# Designing a minibinder against a histidine kinase domain

The target is the signal transduction histidine kinase dimerisation/phosphoacceptor domain-containing protein of Limisphaerales bacterium.

Target sequence: MSKGVMIFPKAMCDVKGKFNGNRPMILTGEQLKLLALKISKFRHDVANDLTVLHTVAEITGRLHPETASRMNVILRNSEKINQTVRLFTFELEQLLGVRGELSEDMGRVKE

Starting binder: SKIEELIRLVEEFVRVSDELIRARRSGEASDAEIRRLKDRHIELKERIDAVRRELRRSGEFPQ

This is the structural model for those sequences.
């Protein structure tokens, strides 16, 4: 049994879903690697969906200039979602000590 | 035109995404078929991004 990285979350949900921070969680190296891969997949999947939304809004605004203002609202919010997800995954990687691995695995998913 | 190419690329990208979801949920697709769909998906995204960059550089798309 390999030694895991000890993680002390502030709280874990108890019986009624309330956090209980008195139960530390231990992750093995294998569990930590799996979690890092799931974070990477989440960011990648969101980025793929945002690619479709972003591109359709760009096309629509180009083909129908009267919609350009509304398409720009969509574009700005698509970019906000992208930045929110990237910030969240960066902070989670920092907490878990896996920074860098996710960036290298994701490649060129940013706008 | 580049816009027409982009429309076709996006349509195919969505079709491949949907097929990948269905293949994973069915459990009947081979690992090779899943890999093929993922590789095609990546290829399409790279092409979409390239065409979008070209259209932004030409001024046809906003920054």
């Amino acid at each position: 049994m390999s030694k895991g990285v000890m993680i002390f979350p502030k709280a874990m949900c108890d019986v009624k879903g309330k956090f209980n921070g008195n139960r530390p969680m231990i992750l093995t190296g294998e569990q930590l690697k799996l979690l890092a891969l799931k974070i990477s997949k989440f960011r990648h999947d969101v980025a793929n969906d945002l690619t479709v939304l972003h591109t359709v809004a760009e096309i629509t605004g180009r083909l129908h200039p009267e919609t350009a203002s509304r398409m720009n609202v969509i574009l700005r919010n698509s970019e906000k979602i992208n930045q929110t997800v990237r910030l969240f995954t960066f902070e989670l990687e920092q907490l878990l000590g896996v920074r860098g691995e996710l960036s290298e695995d994701m490649g060129r998913v940013k706008e | 035109s580049k816009i027409e190419e982009l429309i076709r690329l996006v349509e195919e990208f969505v079709r491949v995404s949907d097929e990948l979801i269905r293949a994973r949920r069915s459990g009947e697709a081979s690992d090779a078929e899943i890999r093929r769909l993922k590789d095609r998906h990546i290829e399409l995204k790279e092409r979409i991004d390239a065409v979008r960059r070209e259209l932004r550089r030409s001024g046809e798309f906003p920054q």

All structures and outcomes below are computed predictions, plausible but untested by experiment.

## Candidate 1: I3F/I7V

With I3F/I7V, the binder comes out far behind the starting design in the prediction. In the binder's first helix, I3 originally packs against target R62 and L63, and I7 against target I59. The variant has no reliable bound structure. An aromatic ring beside a shortened side chain may fit this patch poorly, though either mutation could be responsible.

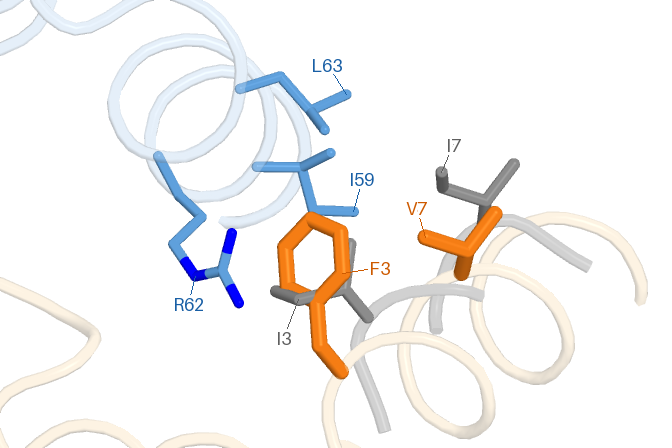
I3F/I7V near target I59, R62 and L63, with old side chains in gray, new ones in orange and target residues in blue. In every panel, a dashed line is a polar contact in that particular model; the text goes by what most predictions agree on, which may be fewer bonds.

## Candidate 2: I3F/F61L

The prediction puts I3F/F61L far behind the start, and the complex cannot be modelled with confidence. Binder F61, in the loop after the second helix, normally lies against target E58, I59 and R62, a surface that the smaller leucine may cover less well. I3F is shared with candidate 1, which makes it a suspect without isolating it.

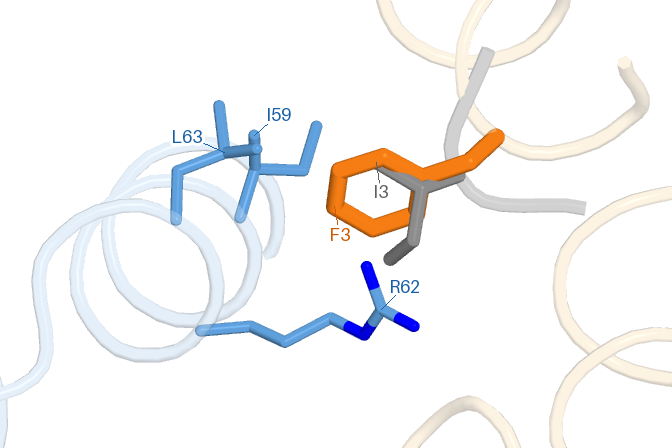
I3F beside target I59, R62 and L63.

## Candidate 3: I7R/R52A

I7R/R52A comes out about level with the start. Binder R52, in the second helix, gives up its packing and hydrogen bond with target T55 and its salt bridge to target E58, while position 7 leaves target I59. The binder settles differently, with R7 grazing target L63 and A52 grazing I59. Given that rearrangement, the tie says little about the value of the original contacts. The start remains the current lead.

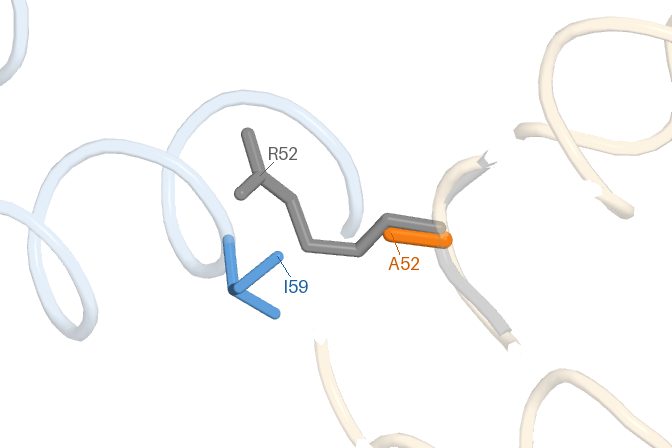
R52A near target I59, with the old binder superimposed on the new pose.

## Candidate 4: D49L/R52K

D49L/R52K comes out ahead in the prediction and becomes the current lead. Lysine at binder position 52 keeps the positive charge and long aliphatic stem of arginine, still packing on and hydrogen bonding to target T55 and pairing with target E58. Binder D49 only brushed target T51, and L49 has no stable partner. Nearby, binder K45 gains a hydrogen bond to target N48, perhaps because removing the aspartate frees it. The credit cannot be divided between the two mutations.

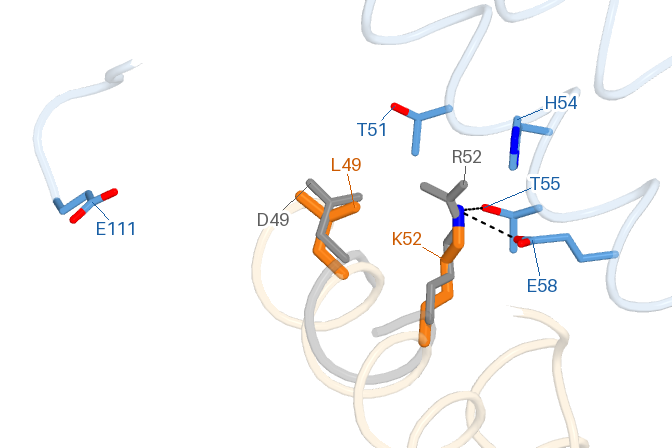
R52K and D49L with target T51, H54, T55, E58 and E111.

## Candidate 5: I21P

Adding I21P moves the design ahead again, so it is carried forward. Neither isoleucine nor proline at this first-helix position makes lasting contact with the target, and binder H41 loses its packing against target N48. The contacts do not explain the gain. Proline usually bends or interrupts a helix, so an indirect effect on the binder's shape is possible.

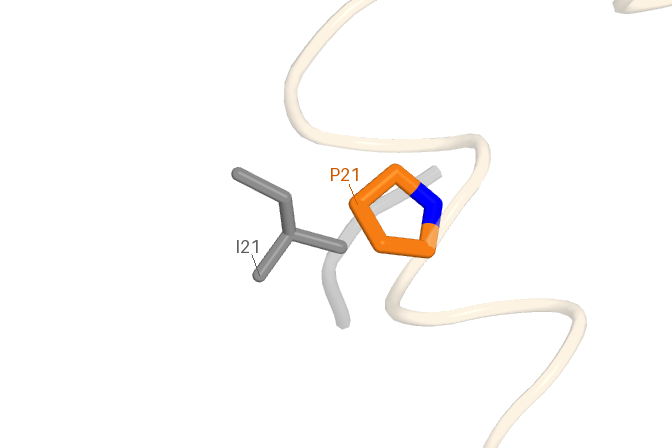
I21P, with no target residue near enough to be drawn.

## Candidate 6: L49Q/F61K

L49Q/F61K falls far behind the current lead in the prediction. Binder Q49 just reaches target E111, while K61 keeps none of the ring's packing against target E58, I59 and R62. The salt bridges from binder K52 to target E58 and from binder E60 to target R62 also disappear. New packing by binder F13, H41 and I48 does not compensate. The ring may help hold its charged neighbours in place.

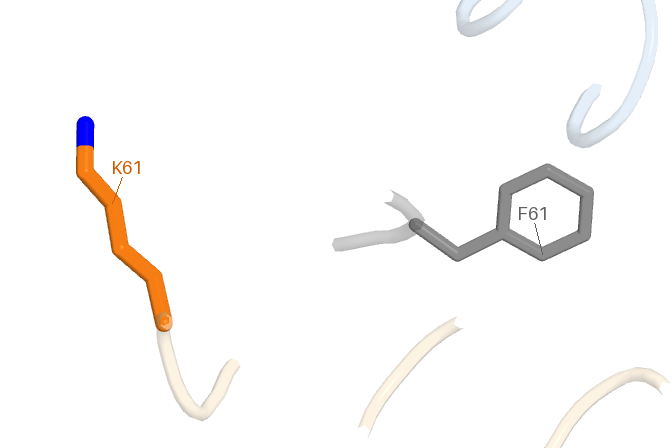
F61K, with the old binder superimposed on the new pose and no target residue close enough to show.

## Candidate 7: K52M/R56K

The pair K52M/R56K comes out far behind, with no dependable placement on the target. In the current lead, binder K52 hydrogen bonds to target H54 and T55, and both K52 and R56 form salt bridges with target E58. Methionine offers a similar length without the charged amine, and lysine at 56 keeps the charge with less reach. Weaker pairing with E58 is a plausible cause.

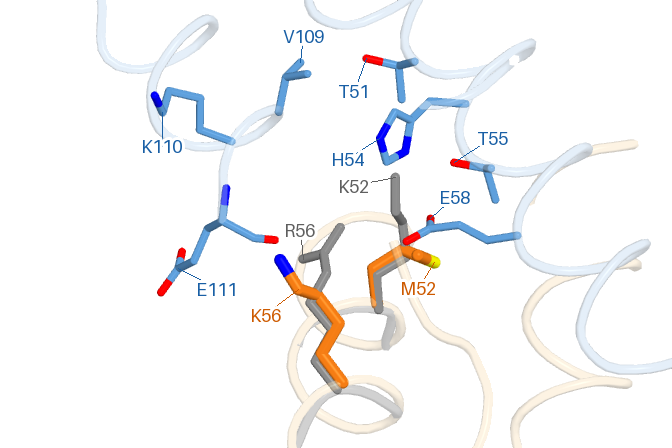
K52M/R56K superimposed on the earlier design's pose, with target T51, H54, T55, E58, V109, K110 and E111.

## Candidate 8: V10H

On its own, V10H leaves the design far behind in the prediction. Binder V10 sits in the first helix and packs against target T55, whereas the histidine variant yields no trustworthy complex. A larger, polar ring probably fits badly where a compact nonpolar side chain lets the helices lie close together.

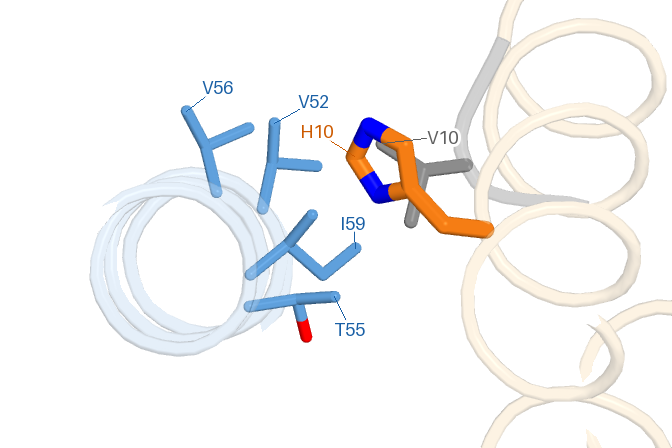
V10H among target V52, T55, V56 and I59.

## Candidate 9: R24D/E60R

R24D/E60R also lands far behind the current lead. Binder position 24 has no persistent target contact with either side chain. In the binder's loop, E60R replaces the salt bridge to target R62 with a backbone hydrogen bond, and binder K52 loses its hydrogen bond to target H54. Placing a positive charge beside R62 is the likelier problem, although the mutations are not separated.

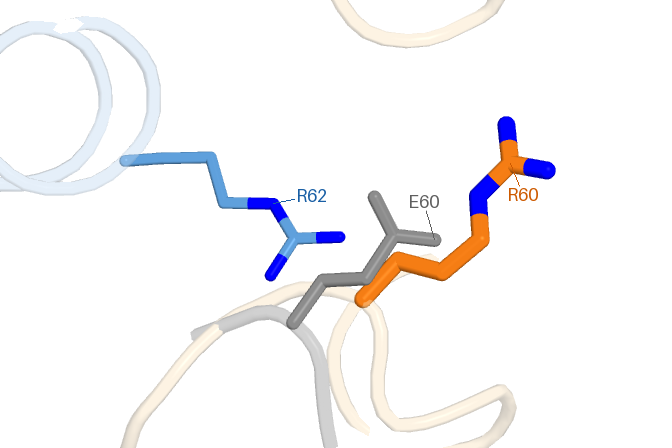
E60R next to target R62.

## Candidate 10: V10H/H41Q

Combining V10H with H41Q gives a design that comes out behind the current lead, though by less than V10H alone. Binder H10 spreads across target V52, T55, V56 and I59, and Q41, in the second helix, forms a hydrogen bond to target N48, which H41 only skimmed. However, binder I3 loses target L63 and binder F61 loses target I59. The bulky histidine may pry that end of the interface apart, with glutamine offsetting some of the cost.

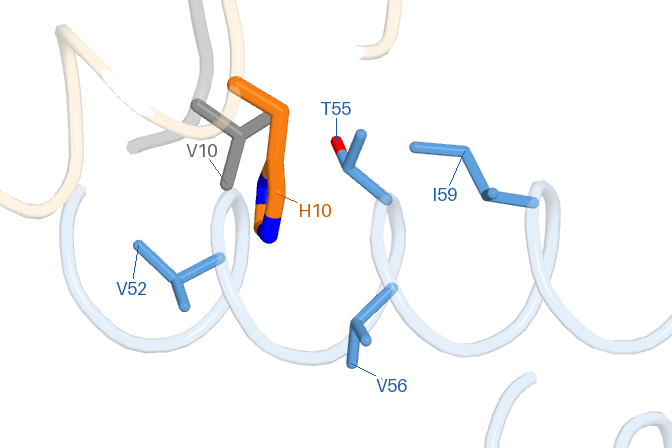
V10H with target V52, T55, V56 and I59.

## Candidate 11: I3Q/I7V

In the prediction, I3Q/I7V trails far behind. The polar Q3 abandons the packing of binder I3 against target R62 and L63, while V7 still meets target I59 and now reaches L63. The binder shifts: its V10 and F13 move onto target V56, losing target T55 and N48 respectively, and its L6 leaves I59. The two isoleucines may together keep the first helix in register.

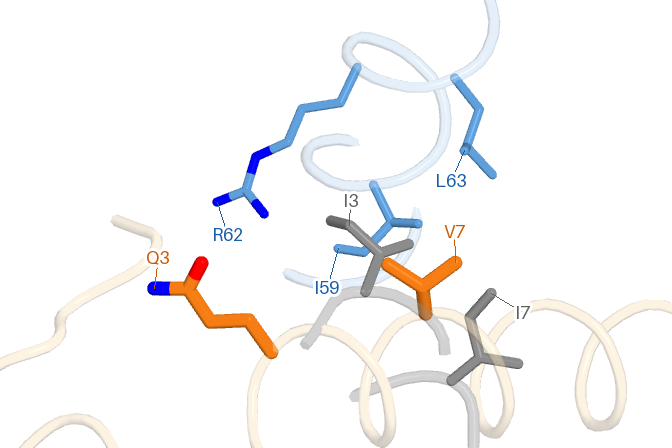
I3Q/I7V beside target I59, R62 and L63.

## Candidate 12: L6N/V14L

L6N/V14L comes out far behind, and its binding position is uncertain. Both mutations alter the nonpolar face of the first helix, where binder L6 rests on target T55 and I59, and binder V14 on target V52. Asparagine brings a polar amide to a greasy patch, while leucine adds bulk at 14. Either could disturb the fit.

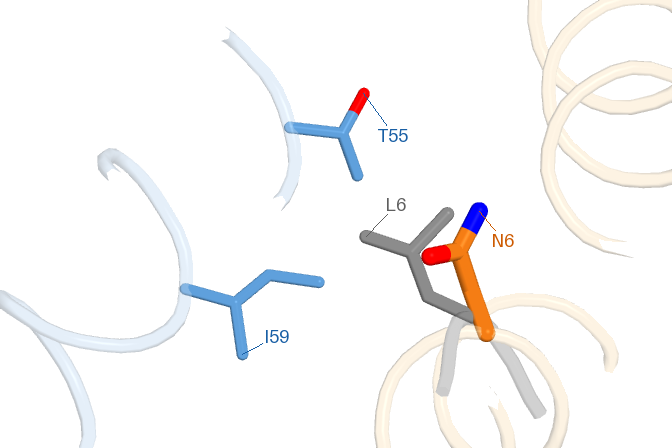
L6N near target T55 and I59.

## Candidate 13: V14Y/F61Q

The prediction places V14Y/F61Q far behind the current lead. Neither new side chain holds a target contact, so binder position 14 loses target V52 and position 61 loses target E58, I59 and R62. The salt bridges of binder K52 and E60 break, despite fresh packing by binder I48, K52 and L55. The same bridges vanish in candidate 6, strengthening the inference that F61 supports them.

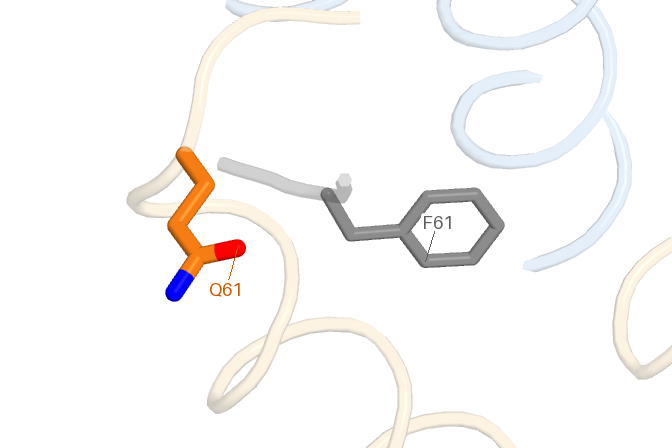
F61Q, with the old binder overlaid on the new pose and no target residue within drawing range.

## Candidate 14: L6F

The single mutation L6F comes out far behind. Leucine at binder position 6 packs against target T55 and I59, but with phenylalanine no convincing complex forms. Both residues are hydrophobic, so size and shape probably matter here: the rigid ring may not fit the space that leucine fills.

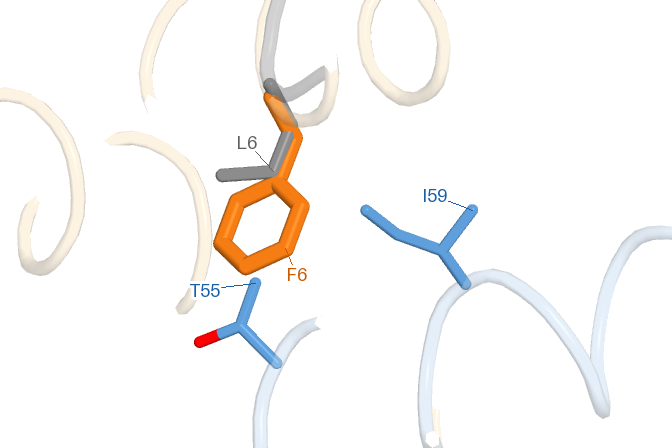
L6F overlaid on the earlier design's pose, with target T55 and I59.

## Candidate 15: K52Y/R53M

With K52Y/R53M, the design drops far behind in the prediction and has no well-defined bound pose. Binder R53 has no regular target partner in the current lead, so suspicion falls mainly on position 52. Tyrosine can donate a hydrogen bond, but it cannot replace lysine's salt bridge to target E58, and its ring may crowd target H54 and T55.

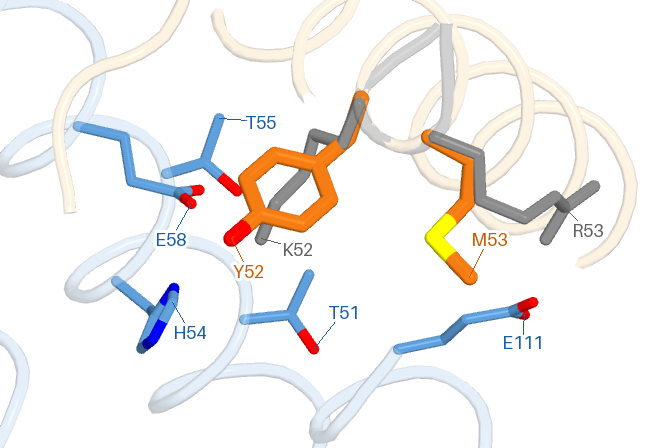
K52Y/R53M overlaid on the earlier design's pose, with target T51, H54, T55, E58 and E111.

## Candidate 16: E60D

E60D comes out roughly even with the current lead and is not carried forward. The shorter aspartate in the binder's loop still forms the salt bridge to target R62. Charge appears to matter more than length at this position.

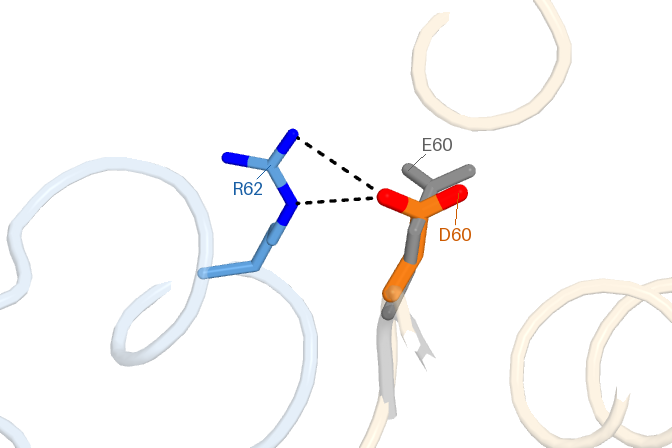
E60D next to target R62.

## Candidate 17: R24E/H41Q

R24E/H41Q comes out ahead in the prediction and takes over as the current lead. Binder position 24 has no steady target contact before or after, and binder Q41 touches target N48 only lightly, as H41 did. Direct contacts therefore leave the gain unexplained. In the starting design, R24 lies near the like-charged target K41, so glutamate may improve the longer-range electrostatics, but neither mutation is tested alone on this lead.

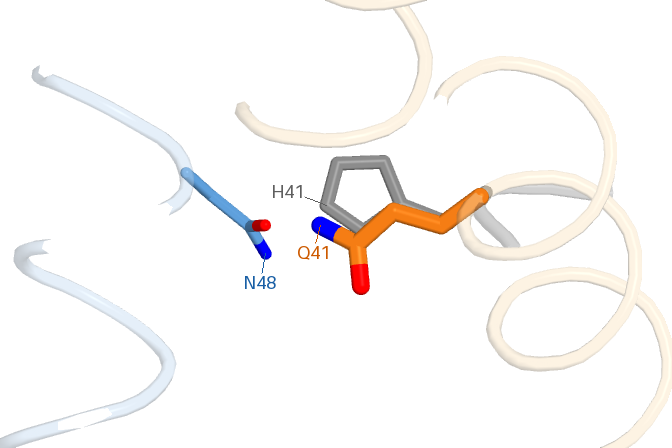
H41Q near target N48.

## Candidate 18: V10H/P21R

V10H/P21R finishes behind the current lead. Binder R21 forms a salt bridge to target D49, where proline had no contact, and binder E24 and Q41 engage target K41 and N48. Binder H10 again spreads from its partner T55 onto target V52, V56 and I59. As in candidate 10, binder I3 loses target L63 and F61 loses I59, and here K52 also loses target H54. The repeated losses suggest that histidine displaces packing that the added contacts cannot replace.

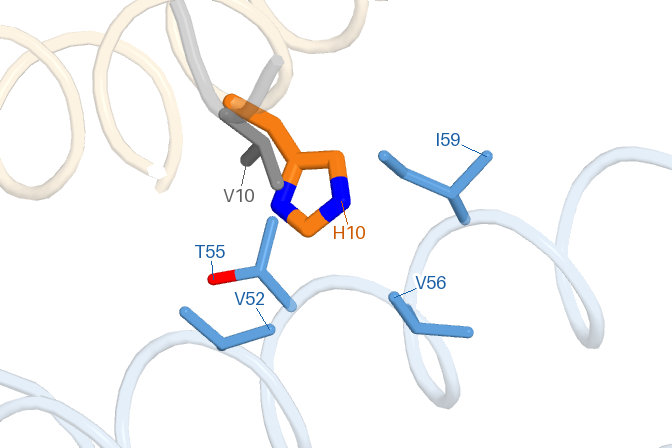
V10H surrounded by target V52, T55, V56 and I59.

## The final design

The best design is candidate 17, carrying I21P/R24E/H41Q/D49L/R52K. It comes out far ahead of the start in the prediction, with a confidently modelled interface.

Final binder: SKIEELIRLVEEFVRVSDELPRAERSGEASDAEIRRLKDRQIELKERILAVKRELRRSGEFPQ

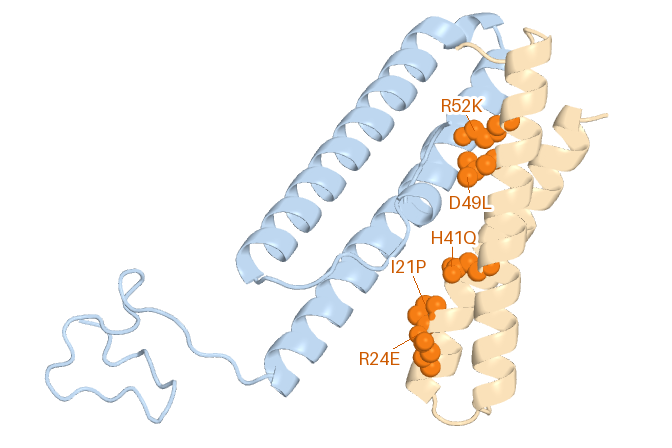
The final complex, with the target in pale blue, the binder in pale orange and side chains that differ from the start as orange spheres.

## What this target wants from a binder

The predictions favor a closely fitted nonpolar stripe along the target helix from N48 to L63. Binder I3 covers target L63, L6 and I7 meet I59, L6 and V10 meet T55, and F13 and V14 cover V52, with F13 also reaching N48. Positions 6 and 10 have the clearest evidence, favoring leucine and valine over the larger rings tried. At binder position 61, the predictions favor phenylalanine against target E58, I59 and R62, although its replacements are all tested alongside other mutations.

Beside this stripe, the favored side chains are long and positive at binder positions 52 and 56, facing target E58, and acidic at 60, facing target R62. Binder K52 also hydrogen bonds to target H54 and T55, and K45 to target N48. Binder R53, R56 and Q63 add contacts with the target's terminal K110 and E111.

The predictions argue against extra bulk or polarity in the stripe, a positive charge opposite R62, and new contacts gained at the expense of existing packing. The mutations they favor leave the nonpolar stripe intact and preserve the charge pairs, mostly changing positions at or beyond the edge of the interface.